Student: The target is a bacterial N-formylglutamate amidohydrolase: MSARWVITCEHGGNDIPGAFAPMFYDAEAQRALDSHRGWDPGALELYHLLAPMADFSHAATVSRLLVELNRSLHHPELFSKFTGGLSDKEKALVLEKYYTPYRKKVESAIKQFIEEGHKVYHLSIHSFTPVLAGKVRNADIGLLYDPARQLEKDLCNYWKSIFQKLIPEVRLRFNYPYKGTDDGFTTYLRTQFTVHYAGIEFELNQEWANDQQANDIIYRSVKELKQLNI
The starting nanobody, numbered sequentially, is: EVQLVESGGGLVQAGGSLRLSCAASGFTLSNSLNTWYRQAPGKEREWVAAIRYRGSTYYADSVKGRFTISRDNSKNTVYLQMNSLKPEDTAVYYCNVEPIRSSDDAIEYWGQGTQVTVSS

Co-folded model of the target and the binder:
């Protein structure tokens, strides 16, 4: 069973479409958009570097403050405080234009690869703020996965070993700063693809955002991971 | 055995400066997250400043611009330079070290603390 690689980036930018721009005019909204609350600094740049190695790739640049692509439809934070007051009709439009097309496009690509007899390795590219709520997050890289899924566990163990070889001082943690089984896009996709799908959320500490050397090491790590033909 | 020994505390007038030191033995500080905490009487311990193993530094809002954390790897020592001190900075200051760990493990070491008293 040959592998197919899917690389995505859900928080690649902080864009607000013109129709919703007035909701973000005030200073508080602008500060939020320009911070880690609005997007994942460095993630899109890393995504673009990795995407040529993928069999399918897709990224979004609309701010997570408009609608959160990495949350389920029933999650209380699907819409932010800036858009939580939208009417049901307006929320349906946001979902129709930004949420559903993104998630369906990725899901359909994965479904097609599995139907063609492939297993799928999905790398979802994210970054996290080094400090949140007065707590320093002591990791360079988080690999978020479901430990009950052998394909994901094996992939993460191999990837950790590769990182340790390439940069021995790296602080790579499993299921940190969040759990891979928390609500999210990979968790949803696991419910759709019970076998032959491995979804890993890759979390880069934002102190490494747009660091050329870090990006080169991560690129090499994915190249080596693919060369294992697992 | 890991030991962390804080020093450099004392009594200082508002607007003054102090430099705290945290000397480590039995462990290499350069491989760790090094953090200063403080605890005022009757209050919860609060985070003050941190330095990660590659040298990135982070500060609580209440001390930004006044305090500077640094590390001297040759002396295996972490410092907290405290300038423009205020009576509100009065506390016992603790050094904390969180070493390299496997995923899901949390191991940290604490010093005994050093008293800082800022008089008005």

Tutor: Every structure and effect here is a computer prediction, with no experiment to confirm it.

Student: Is the p.Ser32Ala + p.Leu33Phe + p.Asp104Trp variant a weaker or stronger partner for the target?

Tutor: Much weaker, by prediction, with no reliable placement on the target. In the parent sequence, CDR1's Leu33 rests against the target's Val136 and Asn138, while Ser32 and Asp104 make little or no contact. A rigid phenyl ring may not fit leucine's space, though the bulky tryptophan could also be responsible.

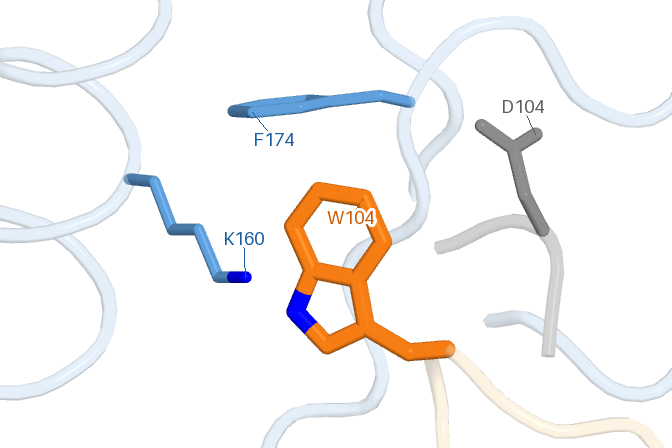
The p.Asp104Trp change, overlaid on the parent's pose near target Lys160 and Phe174, with the old side chain gray, the new orange and the target's residues blue. Each close-up shows one of several predicted models, with close polar atoms joined by dashes; a bond that most other predictions lack is treated as absent in the text.

Student: Is binding worse or better with p.Tyr53Lys + p.Arg54Val + p.Glu98Gln?

Tutor: Far worse in the model, which finds no convincing arrangement. In CDR2, Tyr53 hydrogen-bonds to the target's Asp140 and Arg54 lies against its Trp208; CDR3's Glu98 touches its Asn138. Lysine may suit an acidic neighbor in charge but not in shape, and valine may be too short to reach the tryptophan.

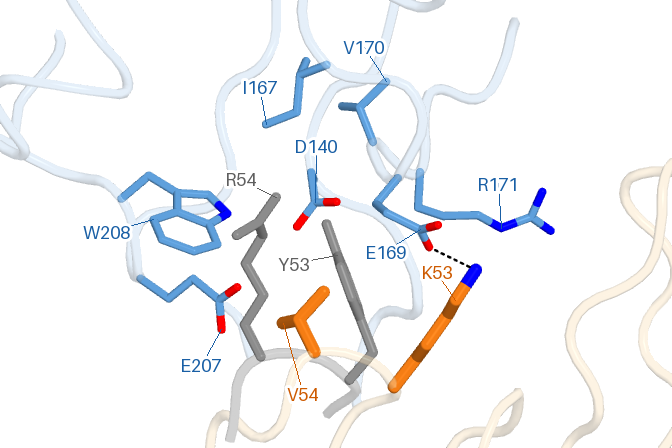
The p.Tyr53Lys and p.Arg54Val changes near target Asp140, Glu169 and Trp208.

Student: Is binding preserved, improved, or reduced following p.Tyr53His + p.Ser103Ala?

Tutor: Predicted to improve, so this becomes the parent sequence. The smaller His53 ring keeps the hydrogen bond to the target's Asp140, though it loses the packing on Asp140 and Glu169. In CDR3, Ser103 has no lasting contact, whereas Ala103 settles on the target strand from Leu172 to Phe174 and forms a backbone hydrogen bond with Phe174. That second anchor plausibly helps, but neither change is seen alone.

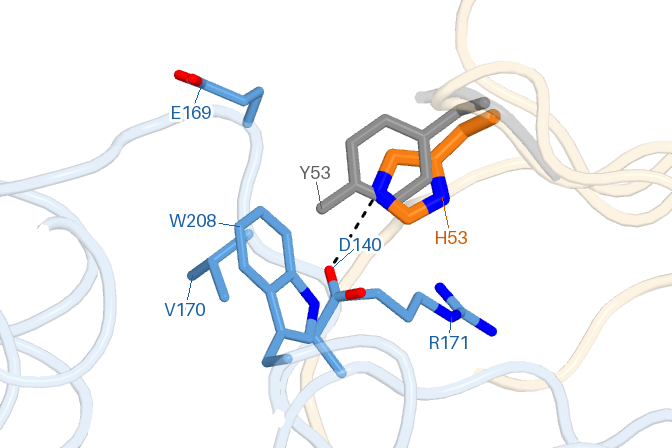
The p.Tyr53His change near target Asp140, Glu169 and Arg171.

Student: How does p.Leu33Ile + p.Arg54Lys + p.Asp105Asn change affinity?

Tutor: It is expected to lower it sharply, leaving no dependable pose. These changes look conservative, but isoleucine branches nearer the backbone, which may spoil the fit against the target's Val136, and lysine lacks arginine's flat end for lying on its Trp208. Asp105 only grazes the target's Arg171.

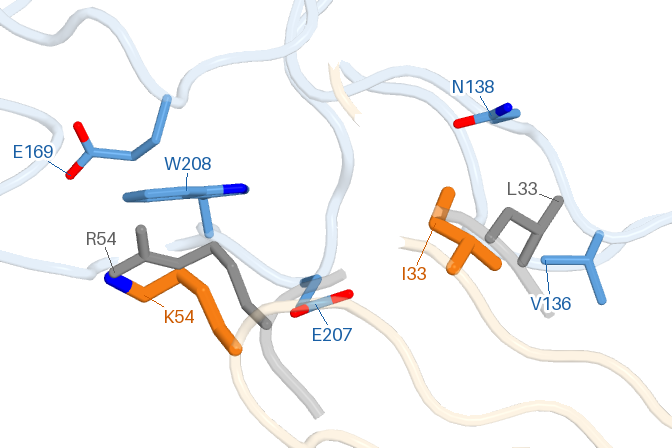
The p.Leu33Ile and p.Arg54Lys changes near target Val136, Asn138 and Trp208.

Student: What does p.Leu29Phe + p.Ser32Asp + p.Arg54Gln do to the strength of the complex?

Tutor: It strengthens the modelled complex, and all three changes carry forward. Gln54 still lies on the target's Trp208, Phe29 makes no stable contact, and Asp32 just brushes its Arg171. The unchanged binder residue Asn31 now packs and hydrogen-bonds with Arg171, while some packing on the target's Glu207 and Leu172 is lost. Perhaps CDR1 is now better shaped or charged to meet that arginine.

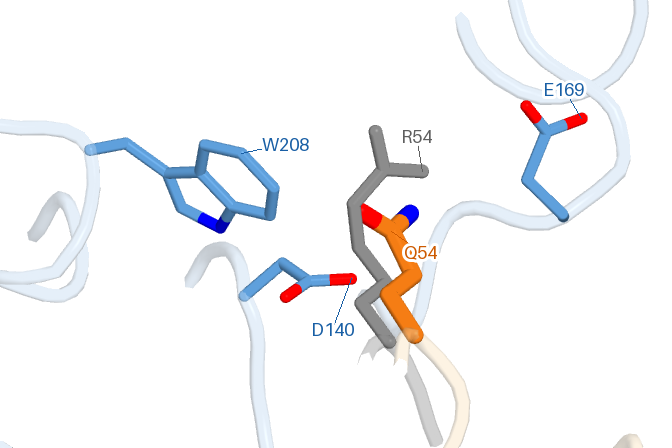
The p.Arg54Gln change near target Glu169 and Trp208.

Student: Is the p.Ser30Gly + p.Leu33Tyr + p.Ala50Thr variant a weaker or stronger partner?

Tutor: Far weaker, the prediction says, and its position becomes uncertain. The binder's Leu33 and Ala50 both touch the target's Val136, so enlarging both may crowd it. Ser30 hardly meets the target, although glycine could loosen CDR1.

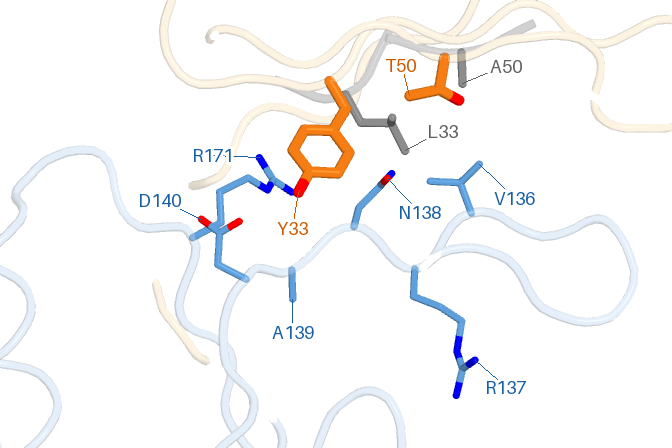
The p.Leu33Tyr and p.Ala50Thr changes near target Val136 and Asn138.

Student: Is binding worse or better with p.Ser30Asp + p.Ala103Glu + p.Asp104Glu?

Tutor: Computed to be much worse. Glu103 gains a salt bridge to the target's Lys160 and a backbone hydrogen bond to its Arg173, and Glu104 reaches its Phe174. However, alanine's backbone pairing with Phe174 disappears, as do the binder's Asn31 backbone bond to Arg171 and Gln54 contact with Trp208. Asp30 makes no lasting contact. An exposed salt bridge may be poor compensation for those losses.

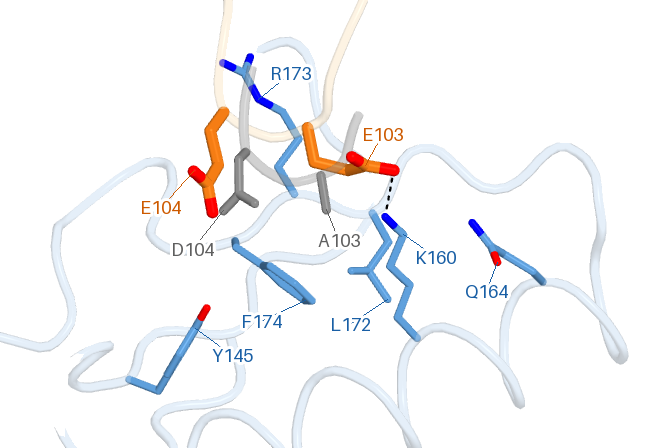
The p.Ala103Glu and p.Asp104Glu changes near target Lys160, Arg173 and Phe174.

Student: Is binding preserved, improved, or reduced following p.Asp104His + p.Glu108Ile?

Tutor: Greatly reduced, according to the model. Both CDR3 acids only skim the target. His104 packs on the target's Phe174, and Ile108 loses a faint touch on its Lys135. The binder's Glu98 gains a salt bridge to the target's Arg171, but Asn31 loses its whole hold on that residue, which may matter more.

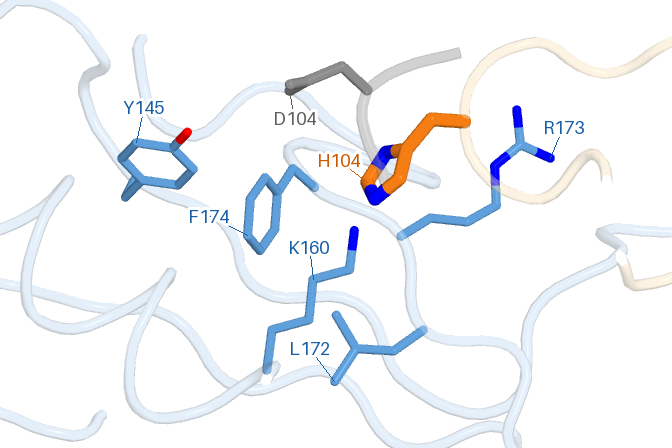
The p.Asp104His change near target Tyr145 and Phe174.

Student: How does p.Ala50Lys + p.Arg52Lys + p.Ser56Gly change affinity?

Tutor: Predicted affinity falls steeply, and no clear pose emerges. The binder's Arg52 forms salt bridges to the target's Asp140 and Glu207 and bonds to its Ala139 backbone. Lysine keeps the charge but probably cannot serve so many partners. Lys50 also puts a long, charged chain beside the target's Val136, and Gly56 removes the hydroxyl that bonds to Glu207.

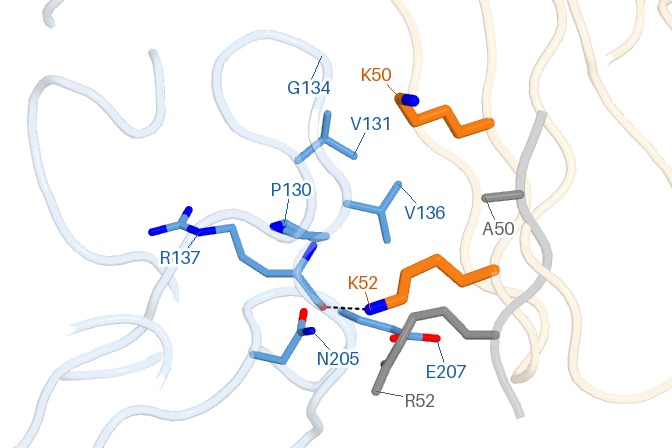
The p.Arg52Lys and p.Ala50Lys changes near target Val136 and Glu207.

Student: What does p.Asp32Arg + p.Leu33Phe + p.Ala103Met do to the strength of the complex?

Tutor: It weakens the predicted complex severely, with no trustworthy docking. Arg32 brings positive charge near the target's Arg171, Phe33 again replaces the leucine on its Val136, and methionine may hold CDR3 too far out to pair with its Phe174. Any of these could be responsible.

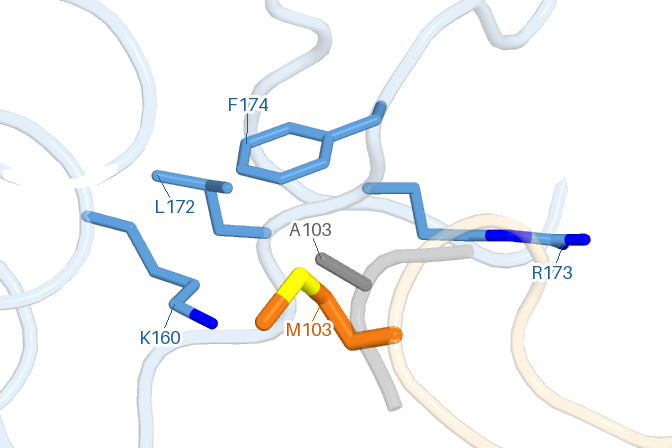
The p.Ala103Met change, overlaid on the parent's pose near target Arg173 and Phe174.

Student: Is the p.Ser56Tyr + p.Ser102Gly variant a weaker or stronger partner?

Tutor: It is modelled as much weaker. Tyr56 trades serine's hydrogen bond to the target's Glu207 for packing, and the binder loses Gln54's contact with Trp208 and an Asn31 bond to Arg171. The ring may displace CDR2. Position 102 has no firm contact either way, but glycine could make CDR3 floppier.

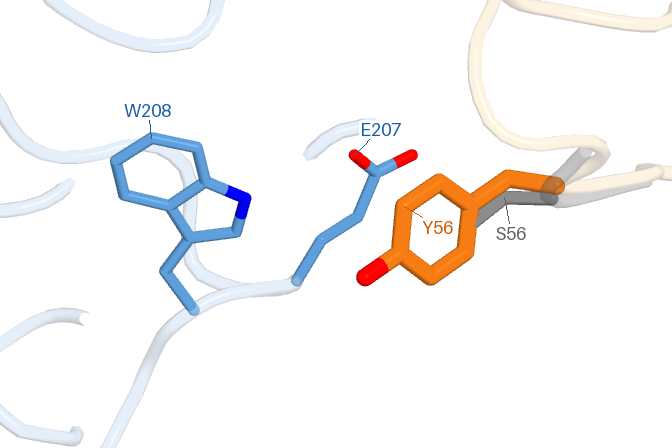
The p.Ser56Tyr change near target Glu207 and Trp208.

Student: Is binding worse or better with p.Arg52Asp + p.Ser56Arg + p.Glu98Asn?

Tutor: Far worse, by prediction, without a settled pose. Asp52 puts negative charge where arginine bridges the target's Asp140 and Glu207, so repulsion is likely. Arg56 evidently cannot make up for it, and the shorter Asn98 may disturb the contact with the target's Asn138.

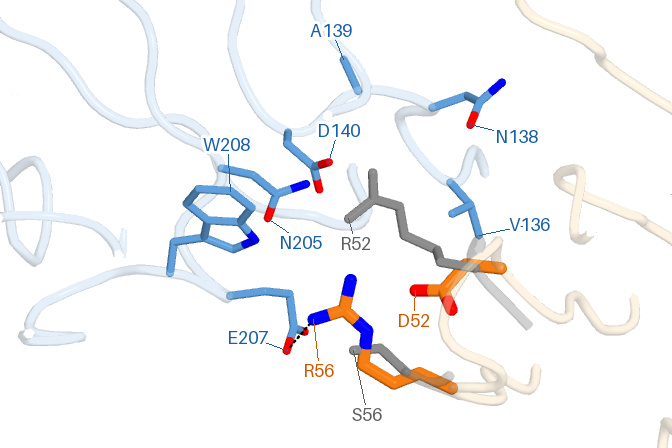
The p.Arg52Asp and p.Ser56Arg changes near target Asp140 and Glu207.

Student: Is binding preserved, improved, or reduced following p.Ser30Gln + p.His53Asn?

Tutor: The computed binding is heavily reduced. Asn53 keeps the hydrogen bond to the target's Asp140 but lacks the ring that, in the current parent, packs on its Arg171. Gln30 makes no lasting contact, and the binder's Asn31 also loses packing and a hydrogen bond with Arg171. The Asp140 bond alone seems insufficient.

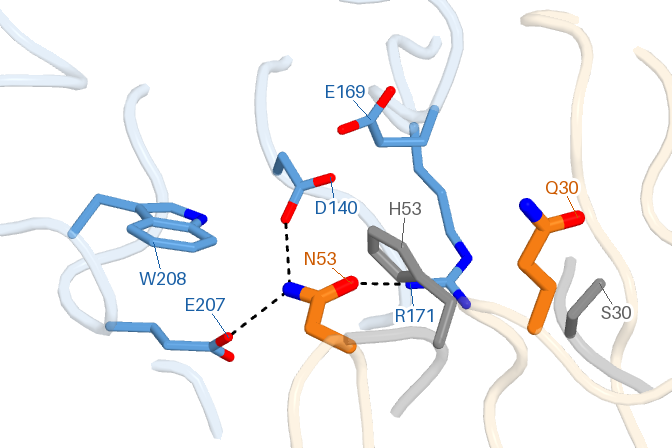
The p.His53Asn and p.Ser30Gln changes near target Asp140 and Arg171.

Student: How does p.Tyr58Asn + p.Glu98Ile change affinity?

Tutor: It is expected to lower it greatly, and the model cannot place the binder with confidence. Tyr58 covers the target's Pro130, Val131 and Val136 while hydrogen-bonding to its Glu207, and asparagine is probably too small for both jobs. Ile98 also puts a nonpolar side chain beside the target's polar Asn138.

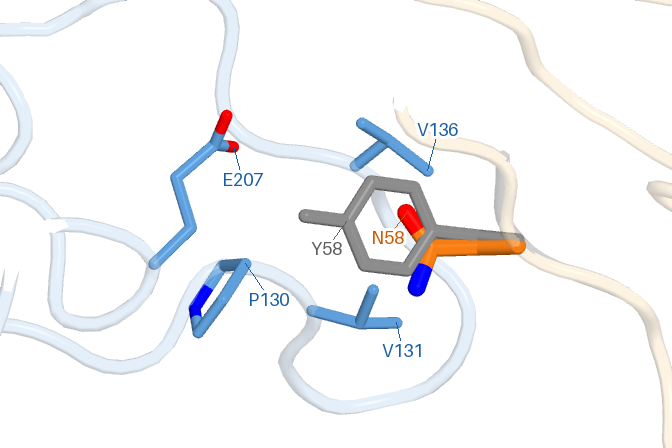
The p.Tyr58Asn change, overlaid on the parent's pose near target Pro130, Val131, Val136 and Glu207.

Student: What does p.Gln54Arg + p.Pro99Val + p.Ala106Val do to the strength of the complex?

Tutor: It is predicted to strengthen it, making this the new parent sequence. Val106 packs on the target's Arg173, which alanine scarcely reaches, and the binder's Ala103 regains its contact with Leu172. Arg54 lies on the target's Trp208 as glutamine does. Val99, like the proline, has no regular contact but may let CDR3 adjust. Closer CDR3 packing could outweigh the hydrogen bonds lost from the binder's Ser56 and Glu98.

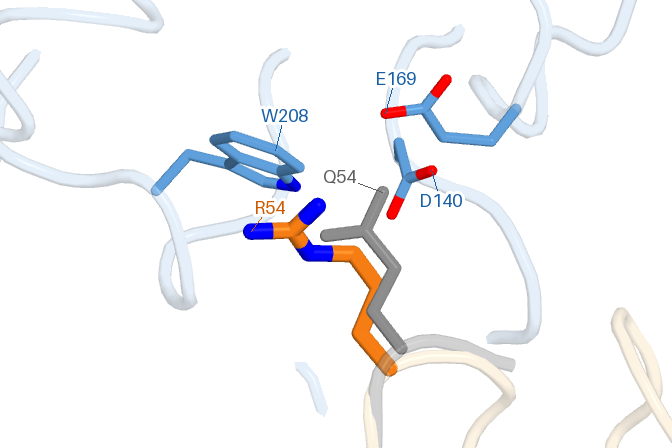
The p.Gln54Arg change near target Glu169 and Trp208.

Student: Is the p.Leu33Tyr + p.Ser56Arg variant a weaker or stronger partner?

Tutor: Much weaker in the prediction, so the parent sequence stays. Tyr33 keeps leucine's packing on the target's Val136 and Asn138 and adds a hydrogen bond to the Val136 backbone. Arg56 packs on its Glu207, which serine now only grazes. These contacts do not explain the drop.

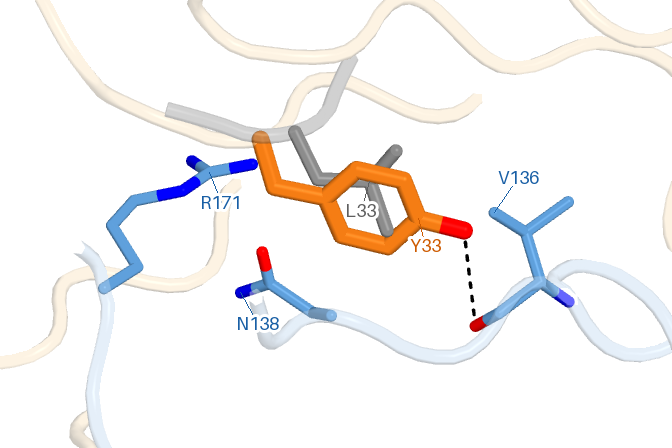
The p.Leu33Tyr change near target Val136 and Asn138.

Student: Which design comes out best overall?

Tutor: The one carrying p.Leu29Phe + p.Ser32Asp + p.Tyr53His + p.Pro99Val + p.Ser103Ala + p.Ala106Val. It has a confidently modelled interface and is predicted to bind far better than the start: EVQLVESGGGLVQAGGSLRLSCAASGFTFSNDLNTWYRQAPGKEREWVAAIRHRGSTYYADSVKGRFTISRDNSKNTVYLQMNSLKPEDTAVYYCNVEVIRSADDVIEYWGQGTQVTVSS

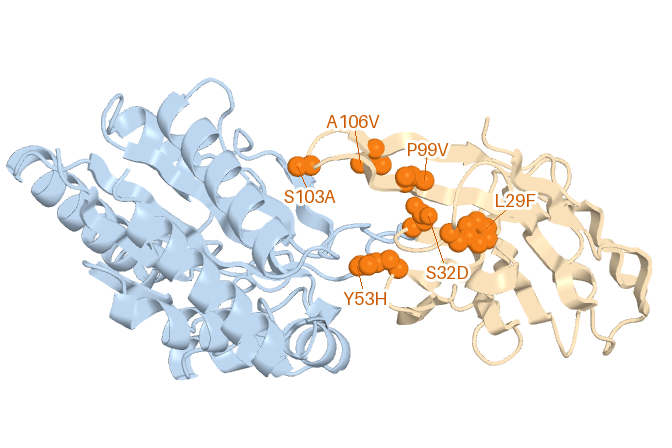
The whole final complex, with the target pale blue, the binder pale orange and side chains that differ from the start as orange spheres.

Student: What does this target want from a binder?

Tutor: The predictions favor close nonpolar packing around the target's Val136, from the binder's Leu33, Trp47, Ala50 and Tyr58. They favor arginine at binder position 52, bridging the target's Asp140 and Glu207, and histidine at 53, meeting both Asp140 and Arg171. Arginine or glutamine at 54 can lie on the target's Trp208.

Along the target strand from Arg171 to Phe174, they favor the binder's Asn31 bonded to Arg171, a small Ala103 that allows backbone pairing, and nonpolar Ile100 and Val106. The binder's Glu98 links the target's Asn138 and Arg173.

They argue against replacing the binder's Leu33, Arg52, Glu98 or Tyr58, enlarging positions 50, 56 or 103, or gaining a contact at the expense of the hold on the target's Arg171. Since every variant combines changes, these preferences are inferences from the overall pattern.